Q: The target is a DUF6894 domain-containing protein from Bradyrhizobium: MARYYFDLRDGAELFRDEEGVELPTVRAAEVEAVRALGGLVRDVEPAAEGRDMIIDVRNDDGPVSQVSLVFAINRHGSHS

The starting binder is a nanobody, numbered sequentially along its chain: EVQLVESGGGLVQPGGSLTLSCAASGFTFSDYSMAWYRQAPGKKRELVAGISRRGSTIYMDSVKGRFTISRDNAKNSVYLQMNSLRAEDTAVYYCAASRKIMFPVDYWGQGTLVTVSS

The predicted pose of the binder on its target:
């Protein structure tokens, strides 16, 4: 068991997790970060420009993993 | 049944203040992180402020120093004090509840409209 922290980067915004959660393994923390990003994409409308959402996973010793999701919409007829 | 009911939205002039409230029921409030999101027309829903189970707070940069999130576990409520309001703060504001960490959201409110206009 170790305490893992999940910092969200949404474009230029950074939201640091100061509380964290106890999880048994690094793999469990990575799965949690993937689930968090999936839920955010479901609930937060992605920007048309393919804005990145990133979770930085940390433990008390520092960075562990980074999980990112890139969303893009490519439209015929080019409006951008 | 889980409910999050927002109130306190309305029309306000630039530089004005509003307090949003969110009353929660149907779950153990003290086990949840709470947050306010907002969505302006034509824009994505974005996290505005969050408060952990133990009271740690986060804010998007554009609202730091103007907005204050707080919670009252005895009243099962979360609040957003909004001061020095600007036109870009116009949006529907949503109360959100998340188990343990602030992501992903488990329960959403229905939203309350804040309009900042002269």
């Amino acid at each position: 068991m170790a305490r893992y922290y999940f910092d969200l980067r949404d474009g230029a915004e950074l939201f640091r997790d100061e509380e964290g959660v106890e999880l048994p393994t690094v793999r469990a923390a990575e799965v949690e970060a993937v689930r968090a990003l999936g839920g955010l994409v479901r609930d937060v409308e992605p920007a048309a420009e393919g804005r990145d959402m990133i979770i930085d996973v940390r433990n008390d010793d520092g960075p562990v993993s980074q999980v990112s999701l890139v969303f893009a919409i490519n439209r015929h007829g080019s409006h951008s | 049944e889980v409910q999050l009911v927002e109130s306190g939205g309305g029309l306000v002039q630039p530089g004005g203040s509003l307090t949003l409230s969110c009353a929660a029921s149907g779950f153990t409030f003290s086990d949840y992180s709470m947050a306010w999101y907002r969505q302006a027309p034509g824009k994505k829903r974005e996290l505005v402020a969050g408060i952990s189970r133990r009271g740690s707070t986060i804010y998007m940069d554009s609202v730091k120093g103007r907005f204050t999130i707080s919670r009252d576990n005895a009243k099962n409520s979360v609040y957003l004090q909004m001061n020095s309001l600007r036109a870009e703060d116009t949006a529907v504001y949503y109360c959100a509840a998340s188990r343990k960490i602030m992501f992903p959201v488990d329960y959403w409110g229905q939203g309350t409209l804040v309009t900042v206009s002269s």

How does it sit?

A: All structures and binding effects here are computed predictions, not measurements. In the binder's CDR3, I101, F103 and P104 cover a largely hydrophobic patch that includes target F6, L8, A36 and L40. In CDR2, S52, R53 and R54 gather around target E19. Binder L47, I58 and M60 lie against target F15, and framework K44 forms a salt bridge with target D10.

Q: The first round is P104→R, replacing a proline that rests on target A36 and G39. What happens?

A: Predicted binding is much stronger, and this becomes the parent sequence. R104 forms a salt bridge with target E32 and lies along R35 and A36. The new charge pair probably outweighs any repulsion from target R35.

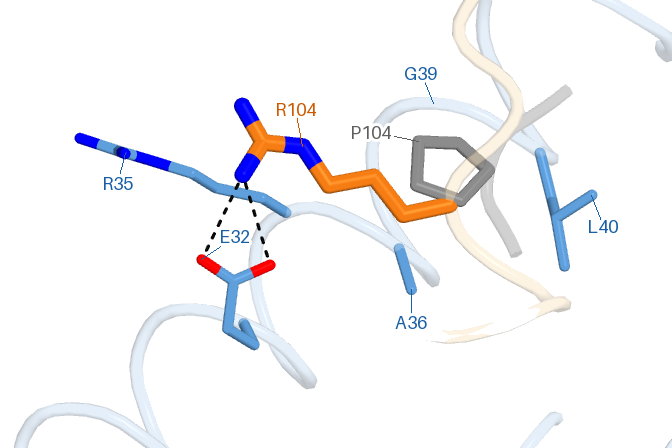
P104→R beside target E32, R35 and A36, with the old side chain gray, the new one orange and target residues blue. These views use one predicted model apiece and draw its polar contacts as dashes; some don't hold up in repeat predictions, and the text doesn't count them.

Q: Binder F103 now nestles against target F6, L8 and F15. What does F103→Y do?

A: Computed binding goes down sharply. The variant has no reliable pose, so its contacts offer no explanation, though burying a hydroxyl among hydrophobic residues may be costly.

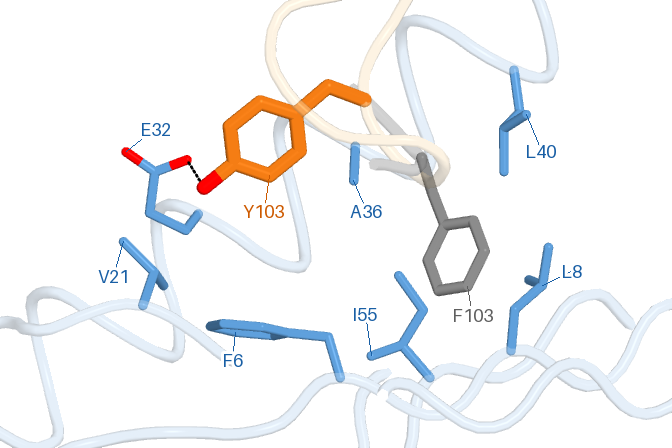
F103→Y among target F6, L8, A36 and L40.

Q: What about S52→V with R53→Q? The serine hydrogen-bonds to target E19, while the arginine now only grazes E19 and G20.

A: The pair is predicted to bind worse. V52 touches target E19 without a hydrogen bond, and Q53 hardly reaches it. Losing the serine hydroxyl is a plausible cause, though this round does not isolate it.

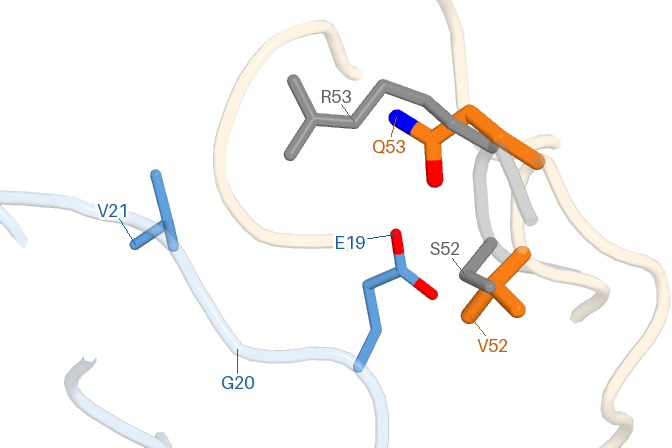
S52→V and R53→Q near target E19 and G20.

Q: Binder K100 makes a salt bridge with target E32. How does K100→H fare?

A: It brings a predicted loss. The pose shifts, with H100 hydrogen-bonding to target D17 and touching V21. These contacts apparently fail to make up for the lost charge pair.

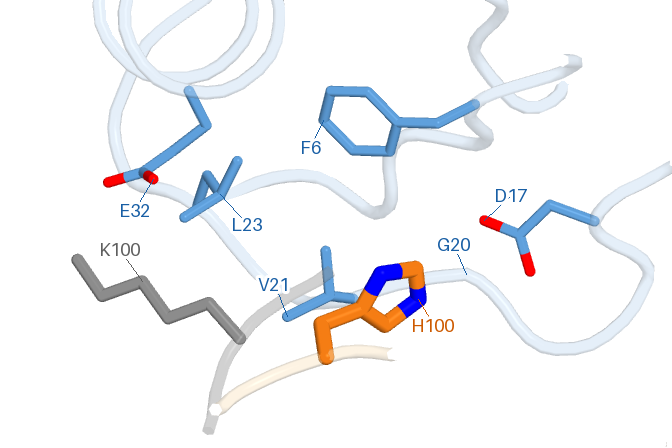
K100→H with target D17, V21 and E32.

Q: The next round combines K100→N and R104→Y. Both old residues pair with target E32. What is the result?

A: Predicted binding is far weaker. N100 only brushes target V21 and E32, while Y104 stays against R35 and A36. Removing both salt bridges at once is the likely cost.

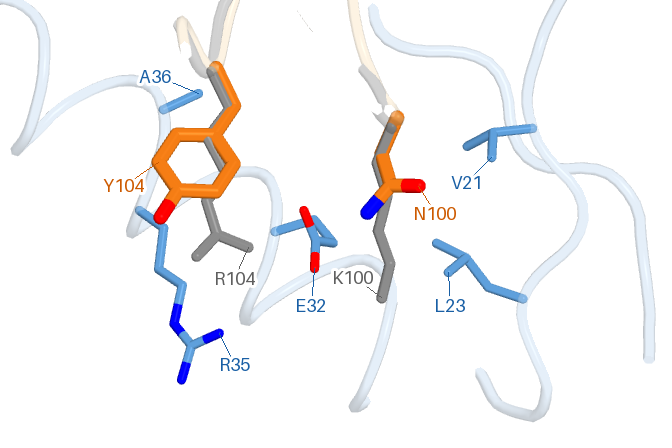
K100→N and R104→Y near target V21, E32, R35 and A36.

Q: And R54→Q? That arginine has a salt bridge and a backbone hydrogen bond to target E19, and sits near target R3.

A: Computed binding is about the same, and the parent sequence keeps R54. Q54 simply rests against target E19. Relief of the repulsion from target R3 may offset the lost attraction.

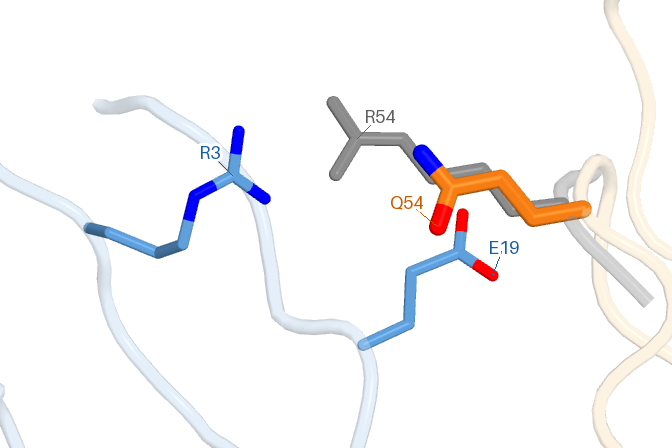
R54→Q beside target R3 and E19.

Q: What does K100→S do, again replacing a lysine paired with target E32?

A: It is strongly disfavored by the calculation, and no dependable pose emerges. A short, neutral serine presumably supplies neither the charge nor the packing of lysine.

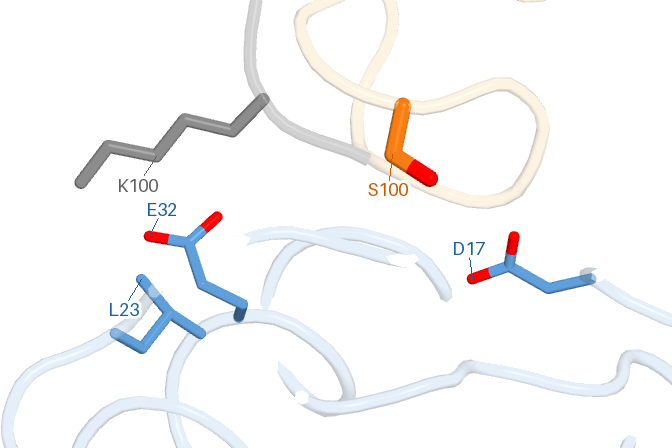
K100→S, laid onto the parent sequence's pose, near target D17, L23 and E32.

Q: Binder I58 touches target F15, and binder R104 contacts target E32, R35 and A36. What comes of I58→Y with R104→S?

A: A large predicted loss. Y58 spreads over target F15, R16 and D17 and hydrogen-bonds to the E18 backbone, while S104 keeps only target A36. The missing salt bridge is a likely contributor, although the tyrosine could also be responsible.

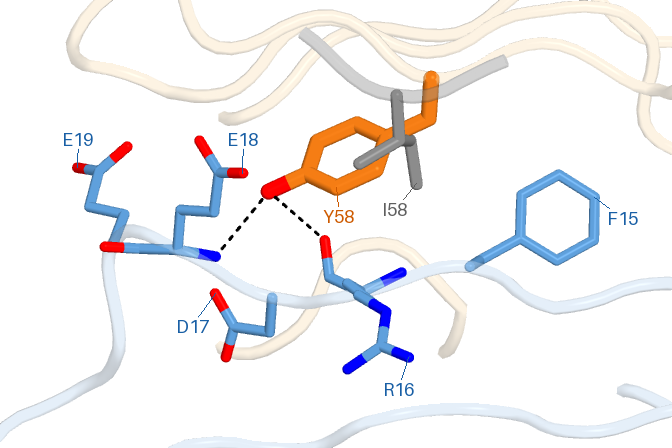
I58→Y along target F15, R16, D17 and E18.

Q: How about S52→D with R53→H, replacing the hydrogen bond donor to target E19 and its loosely contacting neighbor?

A: This variant is predicted to bind much worse. H53 gains a hydrogen bond to target E19, but D52 puts a negative charge beside that same glutamate. Repulsion probably dominates.

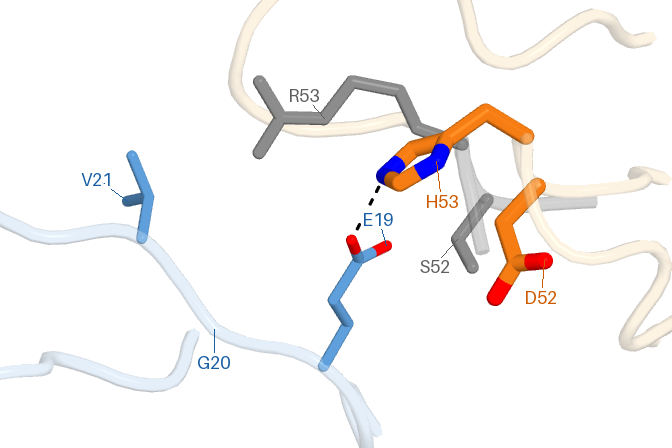
S52→D and R53→H beside target E19 and G20.

Q: Next come R54→Y and F103→S. The arginine pairs with target E19, and the phenylalanine meets target F6, L8 and F15. What follows?

A: Computed binding falls steeply, and the binder cannot be placed with confidence. Taking a large ring out of the hydrophobic patch seems the likelier cause, but the two effects are not separated.

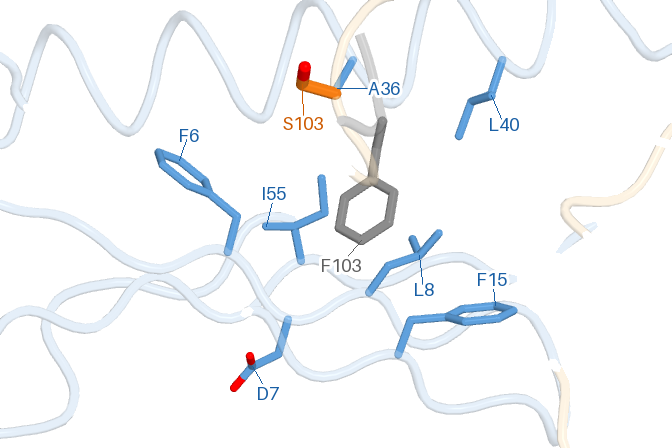
F103→S, laid onto the parent sequence's pose, among target F6, L8 and F15.

Q: And Y59→L with F103→M? The tyrosine scarcely reaches target F15, while the phenylalanine occupies that same patch.

A: Predicted binding is much weaker, again without a trustworthy pose. Flexible methionine may substitute poorly for a flat ring, or binder Y59 may help support its own loop.

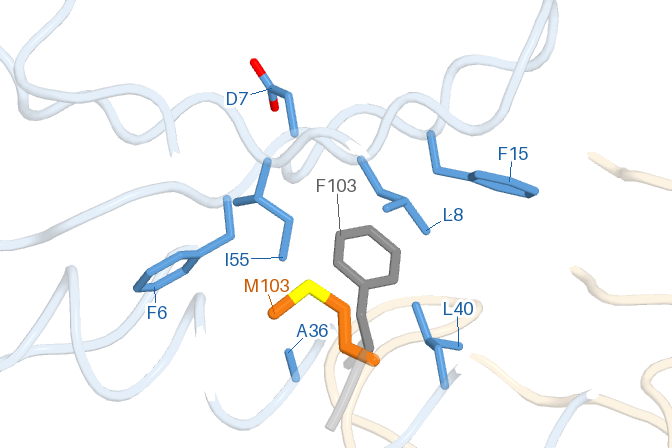
F103→M with target F6, L8 and F15.

Q: What does R53→V do alone, given the arginine's faint contact with target E19 and G20?

A: Predicted binding is essentially unchanged, so R53 stays. V53 also just skims target E19. This tolerance suggests that position 52 drove the losses in the earlier paired replacements.

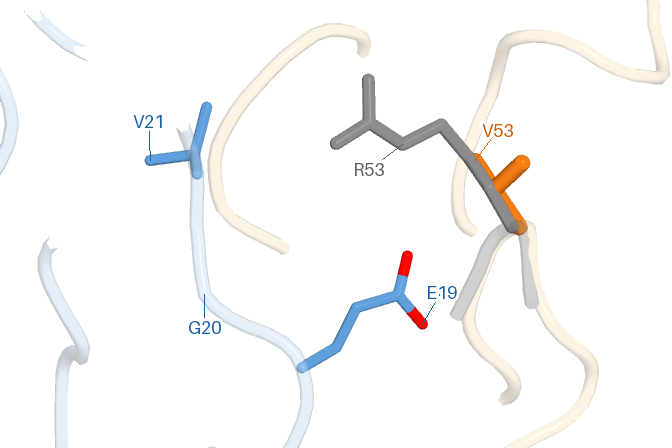
R53→V near target E19, G20 and V21.

Q: Now K100→L comes with F103→W. The lysine pairs with target E32, and the phenylalanine lies against target F6, L8 and F15. How does that go?

A: It gives a predicted gain, and both replacements enter the parent sequence. W103 keeps those three contacts, adds target D17 and hydrogen-bonds to the F6 backbone. L100 only lightly touches target V21 and E32. Tryptophan's broader ring and NH donor may compensate for the lost salt bridge, though neither replacement can be credited alone.

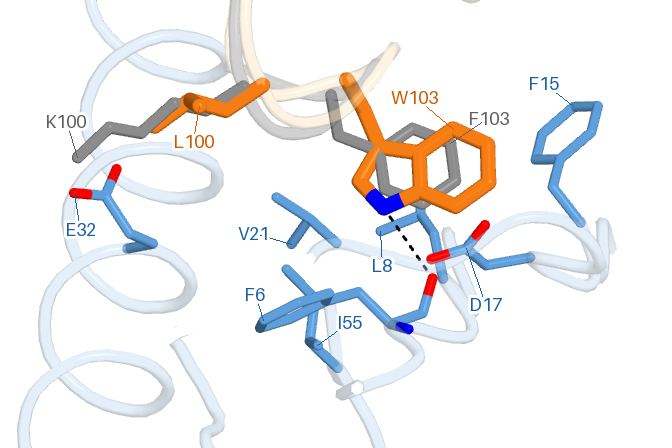
K100→L and F103→W among target F6, L8, F15, D17 and E32.

Q: Binder S56 has no consistent contact with the target. What about S56→R?

A: Computed binding drops a long way. R56 reaches target E18, while a backbone hydrogen bond from binder R45 to target R51 disappears. These changes do not readily explain so large a loss.

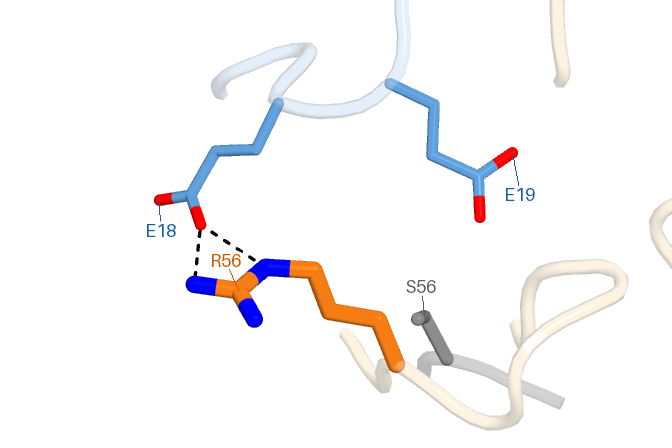
S56→R beside target E18 and E19.

Q: Binder I101 rests on target F6. How does I101→F fare?

A: It is favored by the calculation and joins the parent sequence. F101 keeps target F6 and also reaches E32 and A36. The larger ring probably fills the space between strand and helix more fully.

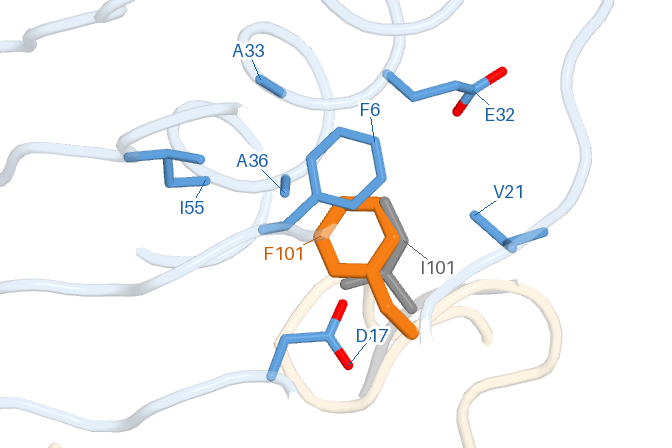
I101→F with target F6, E32 and A36.

Q: And Y59→F, where the tyrosine makes only glancing contact with target F15?

A: Computed binding holds about level, so Y59 remains. F59 is just as peripheral, suggesting that the hydroxyl contributes little.

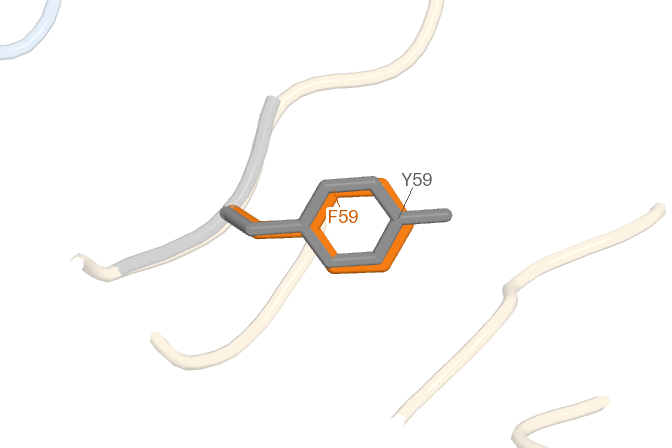
Y59→F, with no target residue close enough to be drawn.

Q: Which design comes out best overall?

A: The one carrying K100→L, I101→F, F103→W and P104→R. It is predicted to bind far better than the starting design, with a confidently modelled interface.

Its sequence is: EVQLVESGGGLVQPGGSLTLSCAASGFTFSDYSMAWYRQAPGKKRELVAGISRRGSTIYMDSVKGRFTISRDNAKNSVYLQMNSLRAEDTAVYYCAASRLFMWRVDYWGQGTLVTVSS

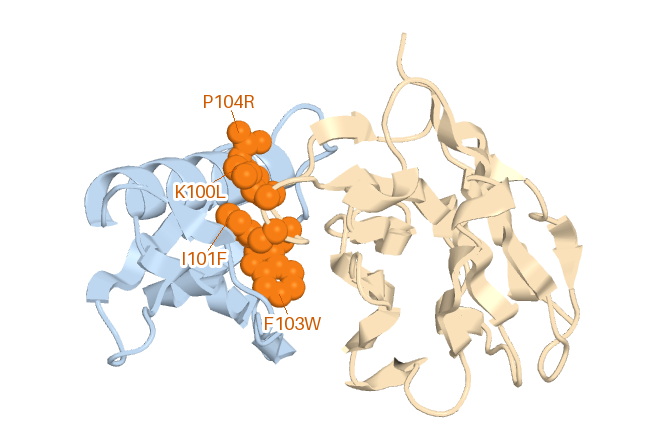
The whole final complex, with the target pale blue, the binder pale orange and side chains that differ from the start as orange spheres.

Q: So what does this target want from a binder?

A: The predictions favor large aromatic side chains in CDR3: phenylalanine at 101 between target F6 and A36, and tryptophan at 103 over target F6, L8 and F15, seen together with leucine at 100. They also favor arginine at 104 to pair with target E32. Around that core, the best design keeps S52 as a hydrogen bond donor to target E19, hydrophobic L47, I58 and M60 against target F15, and K44 paired with target D10. Binder positions 53, 54 and 59 tolerate the single replacements tried.

The calculation disfavors tyrosine at 103, arginine at 56, and histidine or serine in place of lysine at 100. Paired replacements also suggest avoiding valine or aspartate at 52, nonaromatic residues at 103, and loss of the arginine at 104.